Binder design against a YbaB/EbfC family nucleoid-associated protein from Nonomuraea

Target sequence: MAERERRTGDPELDRLMTEFQANSQEFAGVMAEIGDVVGQAAGADDKIRVRVSASGQLLGLRIDPRAMRLGSQELAETIVELSRRATEDAARRTMELTRPYLETDSR

Starting binder: SDDDEREERRAQRAMFIVVYLLYLLVQMGRNLGDPDAEREAIREIIEILEKLERKYRDYPRIARKIRRIIRRAEKILDRVD

A model of the two together, with the target as the first chain:
Amino acid sequence: MAERERRTGDPELDRLMTEFQANSQEFAGVMAEIGDVVGQAAGADDKIRVRVSASGQLLGLRIDPRAMRLGSQELAETIVELSRRATEDAARRTMELTRPYLETDSR
Amino acid sequence: SDDDEREERRAQRAMFIVVYLLYLLVQMGRNLGDPDAEREAIREIIEILEKLERKYRDYPRIARKIRRIIRRAEKILDRVD
Repeated sequence: MAERERRTGDPELDRLMTEFQANSQEFAGVMAEIGDVVGQAAGADDKIRVRVSASGQLLGLRIDPRAMRLGSQELAETIVELSRRATEDAARRTMELTRPYLETDSR
Repeated sequence: SDDDEREERRAQRAMFIVVYLLYLLVQMGRNLGDPDAEREAIREIIEILEKLERKYRDYPRIARKIRRIIRRAEKILDRVD
């Protein structure tokens, strides 16, 4: 209950979300698909790969041992940048997934 | 009629999904601490809502609800730091 309050910083949108979620059985399929979204980004010549959820939560980090040659500072900066790019990828994938539901059936 | 009811249900589903996307994108932008990314995402949502409003113009109750959602998204956009 409390974890759903003030998700957008706009009480009217939060209220609309609550009203729509009361009918969540009708939307459960698309919500499950969004819950399965994984955004990814790779850097350092594909030696570092980051995976994040639809909300941007870190799901995985893979570092090829050869990427350790970067040194700790550059490695850390790379991982932070890849997390940003992976989050953008997750947003892009979520938008693509939901597009059919946002278009009116023309016939 | 049955066709009107079906179209209204499609519009409700679309509105739900767009509000949910807005939640996710706002959370992502805030979690990243990247207000430019947050603004861009909200603008994209507003464009989607404007297209939906035009598609549902023959259903005034629905079109007005979509317009209200647009106005709320615009207020969120203005508050992004």

All structures and binding effects described here are computed predictions, not laboratory measurements.

1. G33L + A37K, in the binder's first loop and helix 2, gives higher predicted affinity than the starting design. Neither original residue has a steady contact. L33 now packs against target T87 and E88, and K37 also reaches E88, while binder L32 leaves T87. The longer side chains probably help by covering more of this target helix, and both are carried forward.

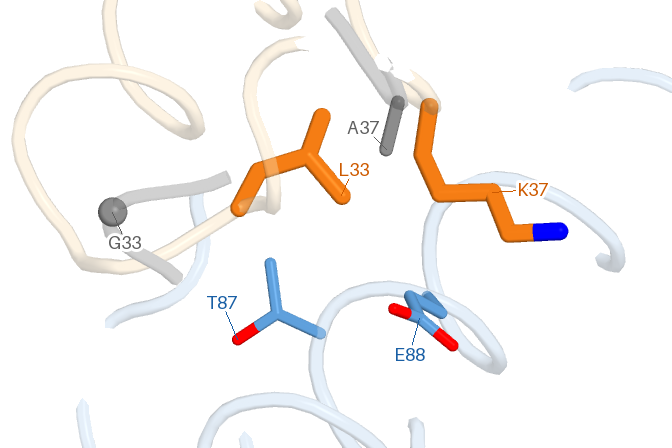
G33L + A37K beside target T87 and E88, with the old binder laid onto the new pose, old side chains in gray, new ones in orange and target residues in blue. In every panel, a dashed line is a polar contact in that particular model; the description keeps to bonds found in a majority of the models.

2. With F16L + L22F + L24M, all in helix 1, predicted affinity is much lower than for design 1, the best design so far. Binder F16 spans target F20, Q21, S24, F27 and M31, whereas leucine reaches only F27. F22 keeps the contact with target L13, and M24 trades target S55 for I34. Leucine may suit this broad patch poorly, but its effect is not isolated.

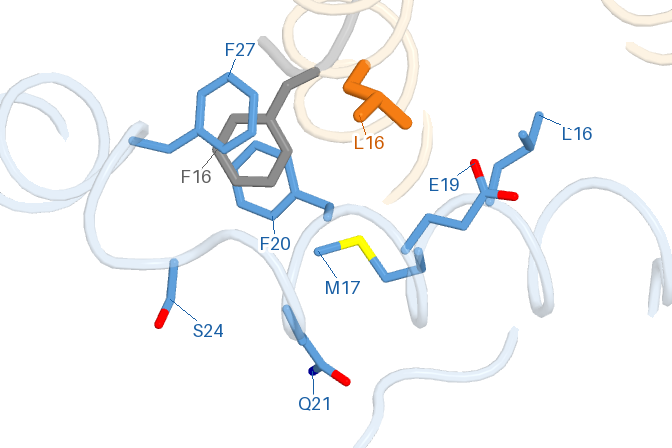
F16L with target residues including F20, Q21, S24 and F27.

3. F16Y + N31H + K55S is expected to be a weaker binder. Y16 keeps target F20 and F27 and hydrogen bonds to E19, but leaves Q21, S24 and M31. At the end of helix 1, H31 loses the hydrogen bond to the target's S55 backbone, and in helix 2 the short serine no longer reaches target T104. The new polar contact apparently does not offset these losses.

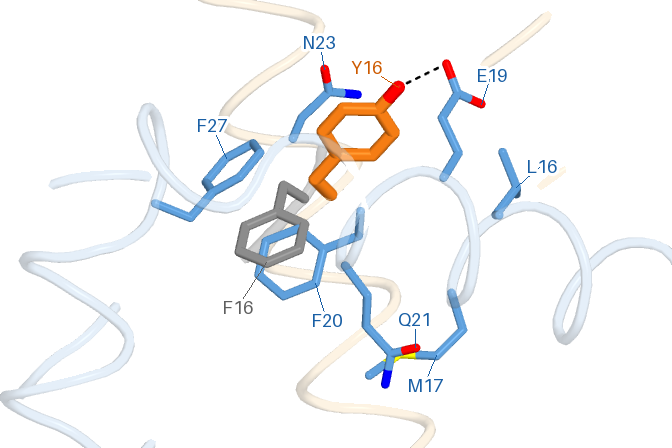
F16Y near target E19, F20 and F27.

4. For I17L + L21K, both in helix 1, predicted affinity is far lower. Binder I17 sits against target V30, T98, Y101 and L102, and leucine loses L102. K21 keeps target M95 but loses T98. A charged group is a likely liability on this largely hydrophobic surface, and leucine's different branching may add to the cost.

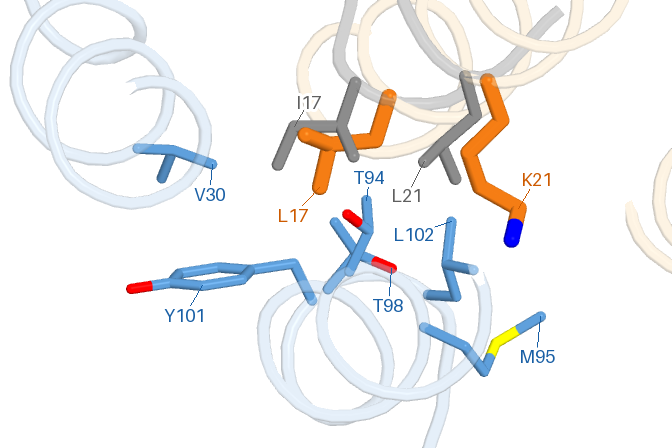
I17L + L21K facing target V30, M95, T98, Y101 and L102.

5. I17L + M28P is also expected to be a much weaker binder. This time L17 keeps target L102 but loses T98. Near the end of helix 1, M28 lies against target S55, T87 and A91, none of which proline holds. Proline also lacks the backbone NH that a helix needs, so it could account for much of the decline.

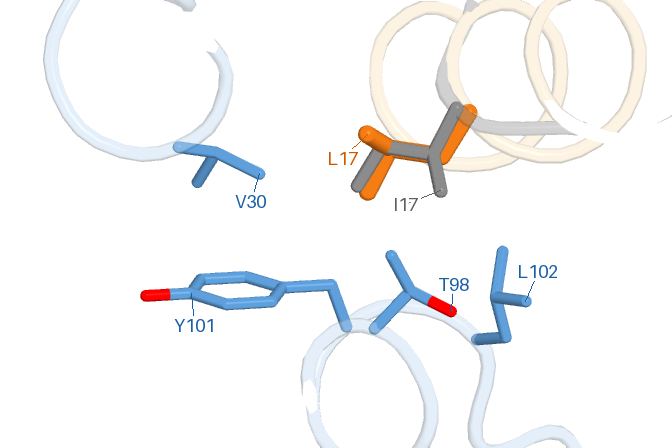
I17L among target V30, T98, Y101 and L102.

6. R9Q + E44M leaves predicted affinity lower. R9 in helix 1 forms a salt bridge with target E26, and E44 in helix 2 forms one with target R99 while resting on M95. The neutral replacements lose both bridges, and M44 only grazes M95. Charge pairing at one or both sites seems useful.

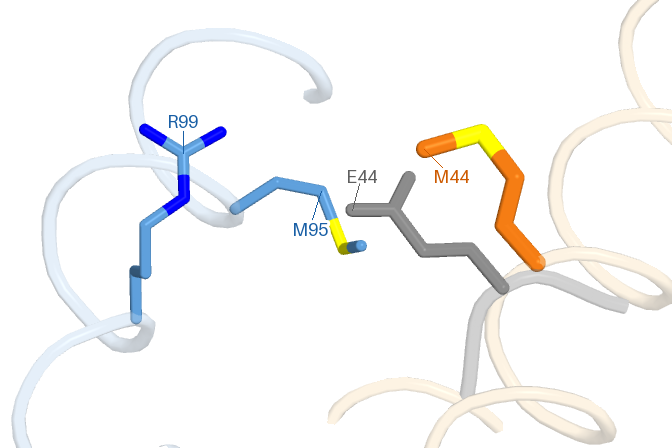
E44M beside target M95 and R99.

7. Y20W + E44Q + K51R is expected to be a weaker binder. In helix 1, W20 meets the same target residues as tyrosine: M17, M31 and I34. In helix 2, R51 remains marginal to target T104. The clearest change is that Q44, similar to glutamate in size but uncharged, loses the salt bridge to target R99, again suggesting that this pair matters.

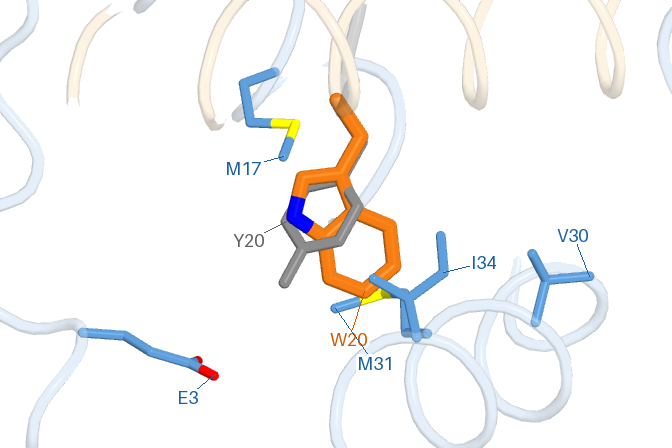
Y20W against target M17, M31 and I34.

8. With M28R + R72K, predicted affinity is about the same, and neither edit is kept. R28 preserves the packing on target S55, T87 and A91 and adds a hydrogen bond to the A54 backbone. K72, in helix 3, retains the salt bridge to target D10. Binder L21 loses its packing and N31 its hydrogen bond, so gains and losses may cancel.

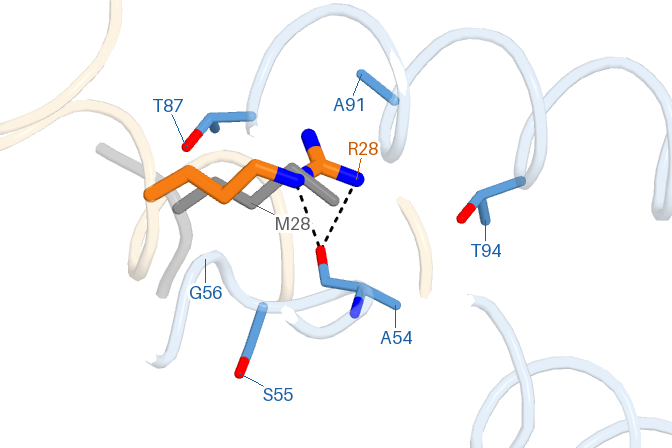
M28R near target A54, S55, T87 and A91.

9. After R30H + L52V, predicted affinity is lower. R30, late in helix 1, rests on target T8, and histidine has no steady contact there. In helix 2, L52 packs on target T104, whereas valine merely brushes L102. Both replacements are shorter, and reach may be what these target loops require.

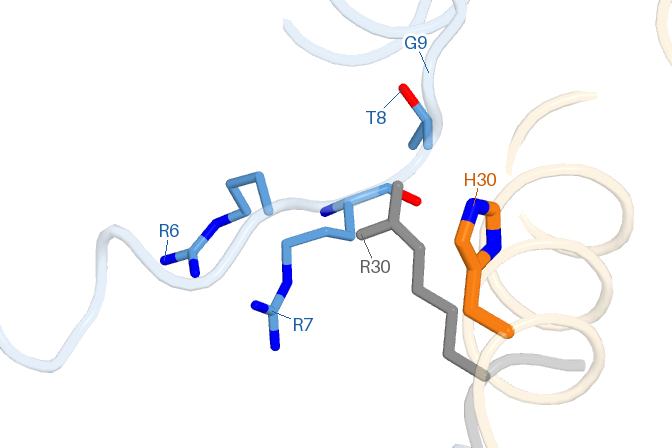
R30H beside the target loop from R6 to G9.

10. R9F + Y23F + L32R leaves predicted affinity essentially unchanged, and design 1 remains the best design so far. F9 exchanges the salt bridge with target E26 for packing on F27. F23, in helix 1, keeps target T8 and adds M17, while R32 in the loop moves from target S83 and R84 to G56. Neither the E26 bridge nor the Y23 hydroxyl appears indispensable when other contacts are gained.

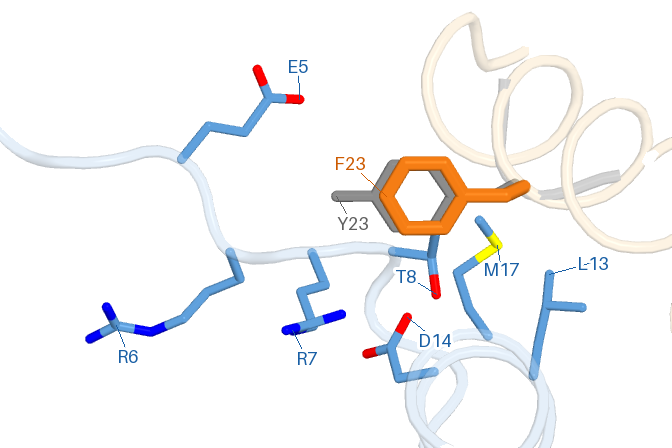
Y23F near target T8 and M17.

11. V18Y + M28L is expected to be a far weaker binder. Beforehand, V18 in helix 1 touches target L102, and M28 touches S55, T87 and A91. The model cannot place the edited binder reliably, so its contacts explain nothing. Crowding by tyrosine where a small valine sat is one possibility.

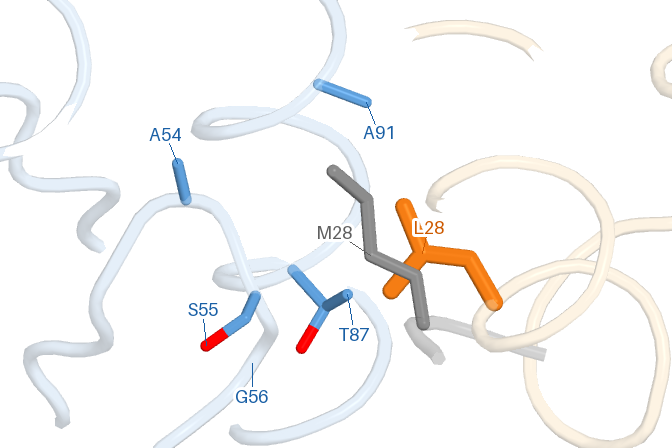
M28L with target S55, T87 and A91.

12. For M28Y + L32R, predicted affinity is lower. Y28 keeps target S55 but loses T87 and A91, and binder L24 loses target A54 and S55. R32 hydrogen bonds to the target's G56 backbone. Since L32R is tolerated in design 10, suspicion falls on tyrosine, whose ring does not engage the target helix as methionine does.

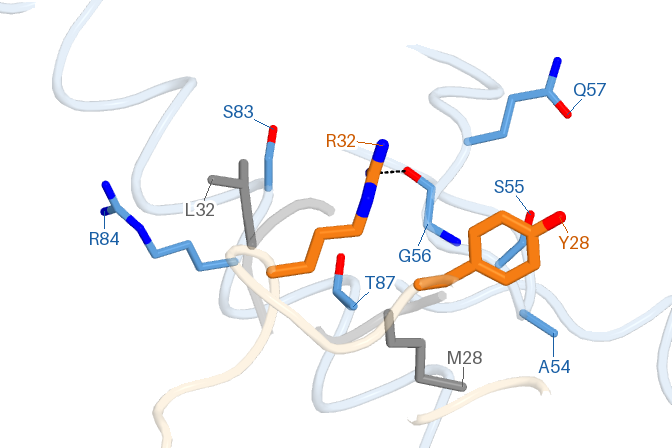
M28Y + L32R near target S55, G56, S83, R84 and T87.

13. L24Y + V26H, both in helix 1, is expected to be a weaker binder. Y24 hydrogen bonds to the target's A54 backbone and extends to A91 and T94, while H26 gives up valine's contact with target T8. Binder M28 loses target A91, and L21 loses M95. The tyrosine may be gaining its contacts at its neighbors' expense.

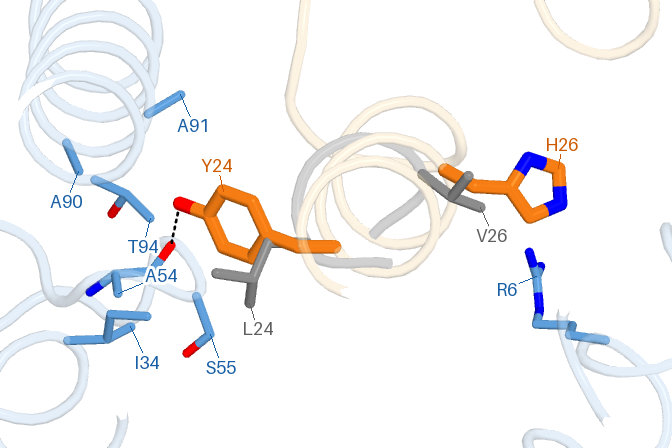
L24Y + V26H with target R6, A54, A91 and T94.

14. Y20F + K55F gives lower predicted affinity. Binder F20 still meets target M17, M31 and I34, and F55 keeps target T104 while adding R107. Elsewhere, binder M28 loses target A91 and N31 loses its hydrogen bond. The contacts at the edited positions do not explain the result.

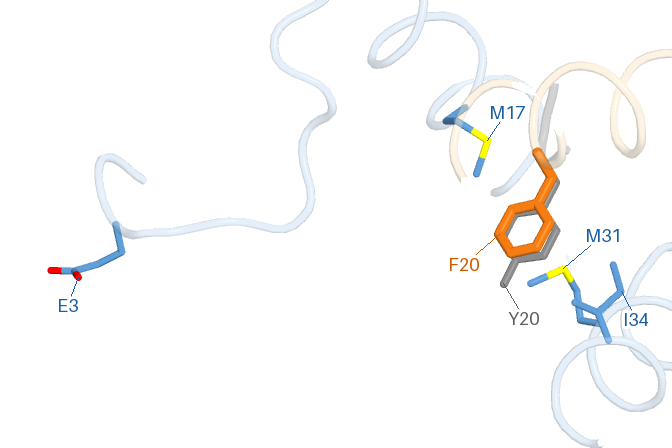
Y20F against target M17, M31 and I34.

15. With L22V + N31E + I69Y, predicted affinity is much lower. V22 scarcely reaches target L13, E31 loses the hydrogen bond to the target's S55 backbone, and Y69 in helix 3 packs on target L16, which isoleucine only grazes. The binder shifts, pulling I17 and V18 away from target L102. The bulky ring might force this movement, though any of the edits could contribute.

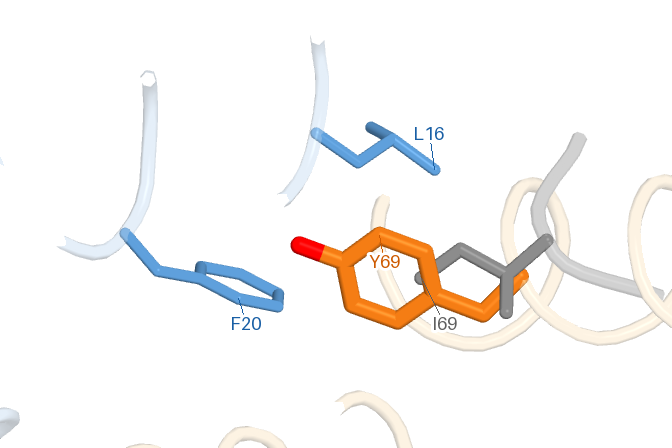
I69Y beside target L16 and F20.

16. M15S + L33F + I69V is expected to be a much weaker binder. In helix 1, S15 still touches target F20. F33 keeps target T87 and E88, and V69 packs on target L16 and F20. These contacts give no clear reason for so large a drop, although serine offers less hydrophobic surface than methionine and is a poorer helix former.

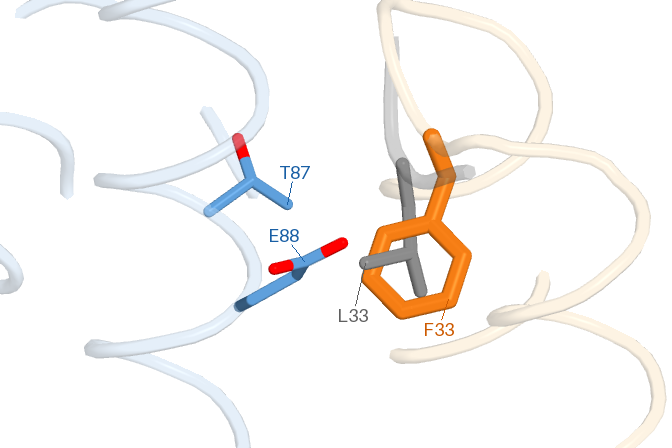
L33F beside target T87 and E88.

17. F16M + L52W + R72K gives higher predicted affinity than design 1. M16 keeps target F20 and F27 but loses Q21, S24 and M31, so breadth of contact alone cannot explain design 2. W52 extends across target L102, E103 and T104, and hydrogen bonds to the L102 backbone, as its indole NH allows. K72 keeps its bridge to target D10 and adds packing on L16, while binder R68 and K75 gain salt bridges to target E19 and E12. The tryptophan and the new charge pairs are plausible contributors, but none is isolated. All three edits are carried forward.

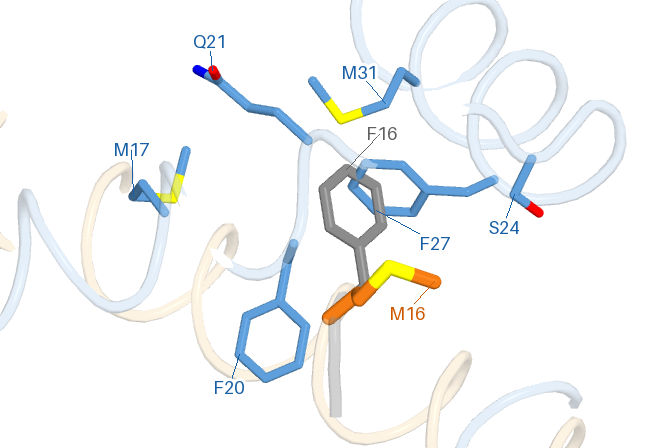
F16M with target F20, Q21, S24, F27 and M31.

18. M28W + L32G is expected to be a stronger binder than design 17, the best design so far. W28 retains target S55, T87 and A91, extends to T94 and M95, and hydrogen bonds to the A54 backbone. It thus combines the polar contact seen with arginine with wider packing. Position 32 has little contact before or after, though glycine may let the loop adjust, and binder K37 gains a salt bridge to target E88. Both edits are kept.

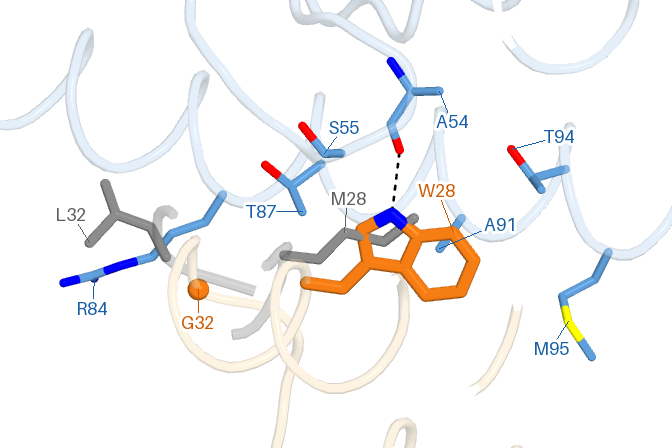
M28W + L32G near target A54, S55, R84, T87, A91, T94 and M95.

19. For I17E + I45K, predicted affinity is far lower than for design 18. Binder I17 is surrounded by target F27, V30, T98, Y101 and L102, while I45 in helix 2 only brushes target M95. No reliable binding position emerges after the edits. Glutamate probably pays heavily for burial in that hydrophobic patch, and lysine may disturb the binder's own packing.

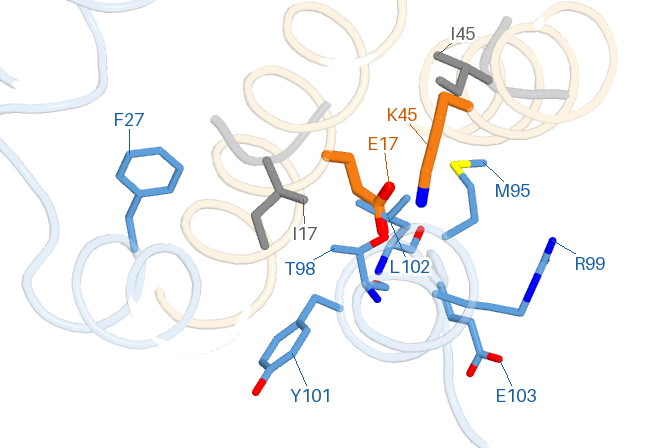
I17E + I45K laid onto the earlier design's pose, with target F27, M95, T98, Y101 and L102.

The best design overall is design 18, which carries F16M + M28W + L32G + G33L + A37K + L52W + R72K. Its interface is confidently modelled, and its predicted affinity is much higher than that of the starting binder.

Final binder: SDDDEREERRAQRAMMIVVYLLYLLVQWGRNGLDPDKEREAIREIIEILEKWERKYRDYPRIARKIRRIIRKAEKILDRVD

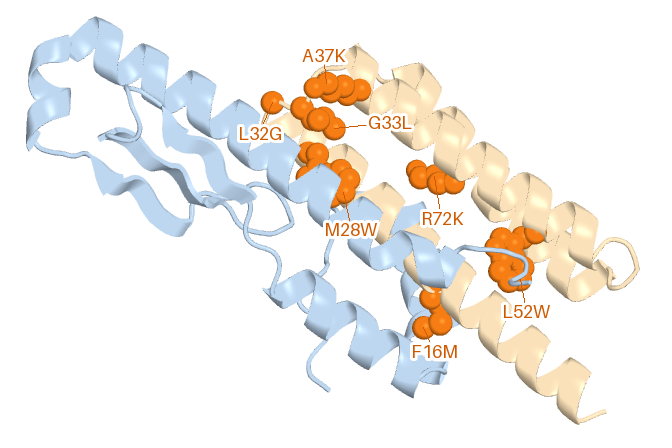
The final complex, with the target in pale blue, the binder in pale orange and side chains that differ from the start as orange spheres.

The predictions favor a hydrophobic face on binder helix 1: methionine at 15 and 16 against target F20, isoleucine at 17 in the patch formed by target F27, V30, T98, Y101 and L102, and V18, Y20 and L21 alongside. They favor tryptophan at 28 and 52, where it can both pack and hydrogen bond to the target backbone at A54 and L102. Around this core, they favor leucine at 33 and complementary charges: binder K37 with target E88, E44 with R99, and R68, K72 and K75 with the acidic D10, E12 and E19.

Because every design combines edits, these preferences are inferences. On that basis, the changes to avoid are a charge at 17 or 21, leucine at 16 or 17, proline or tyrosine at 28, a neutral residue at 44, and tyrosine at 18, 24 or 69, where it may crowd the surrounding contacts.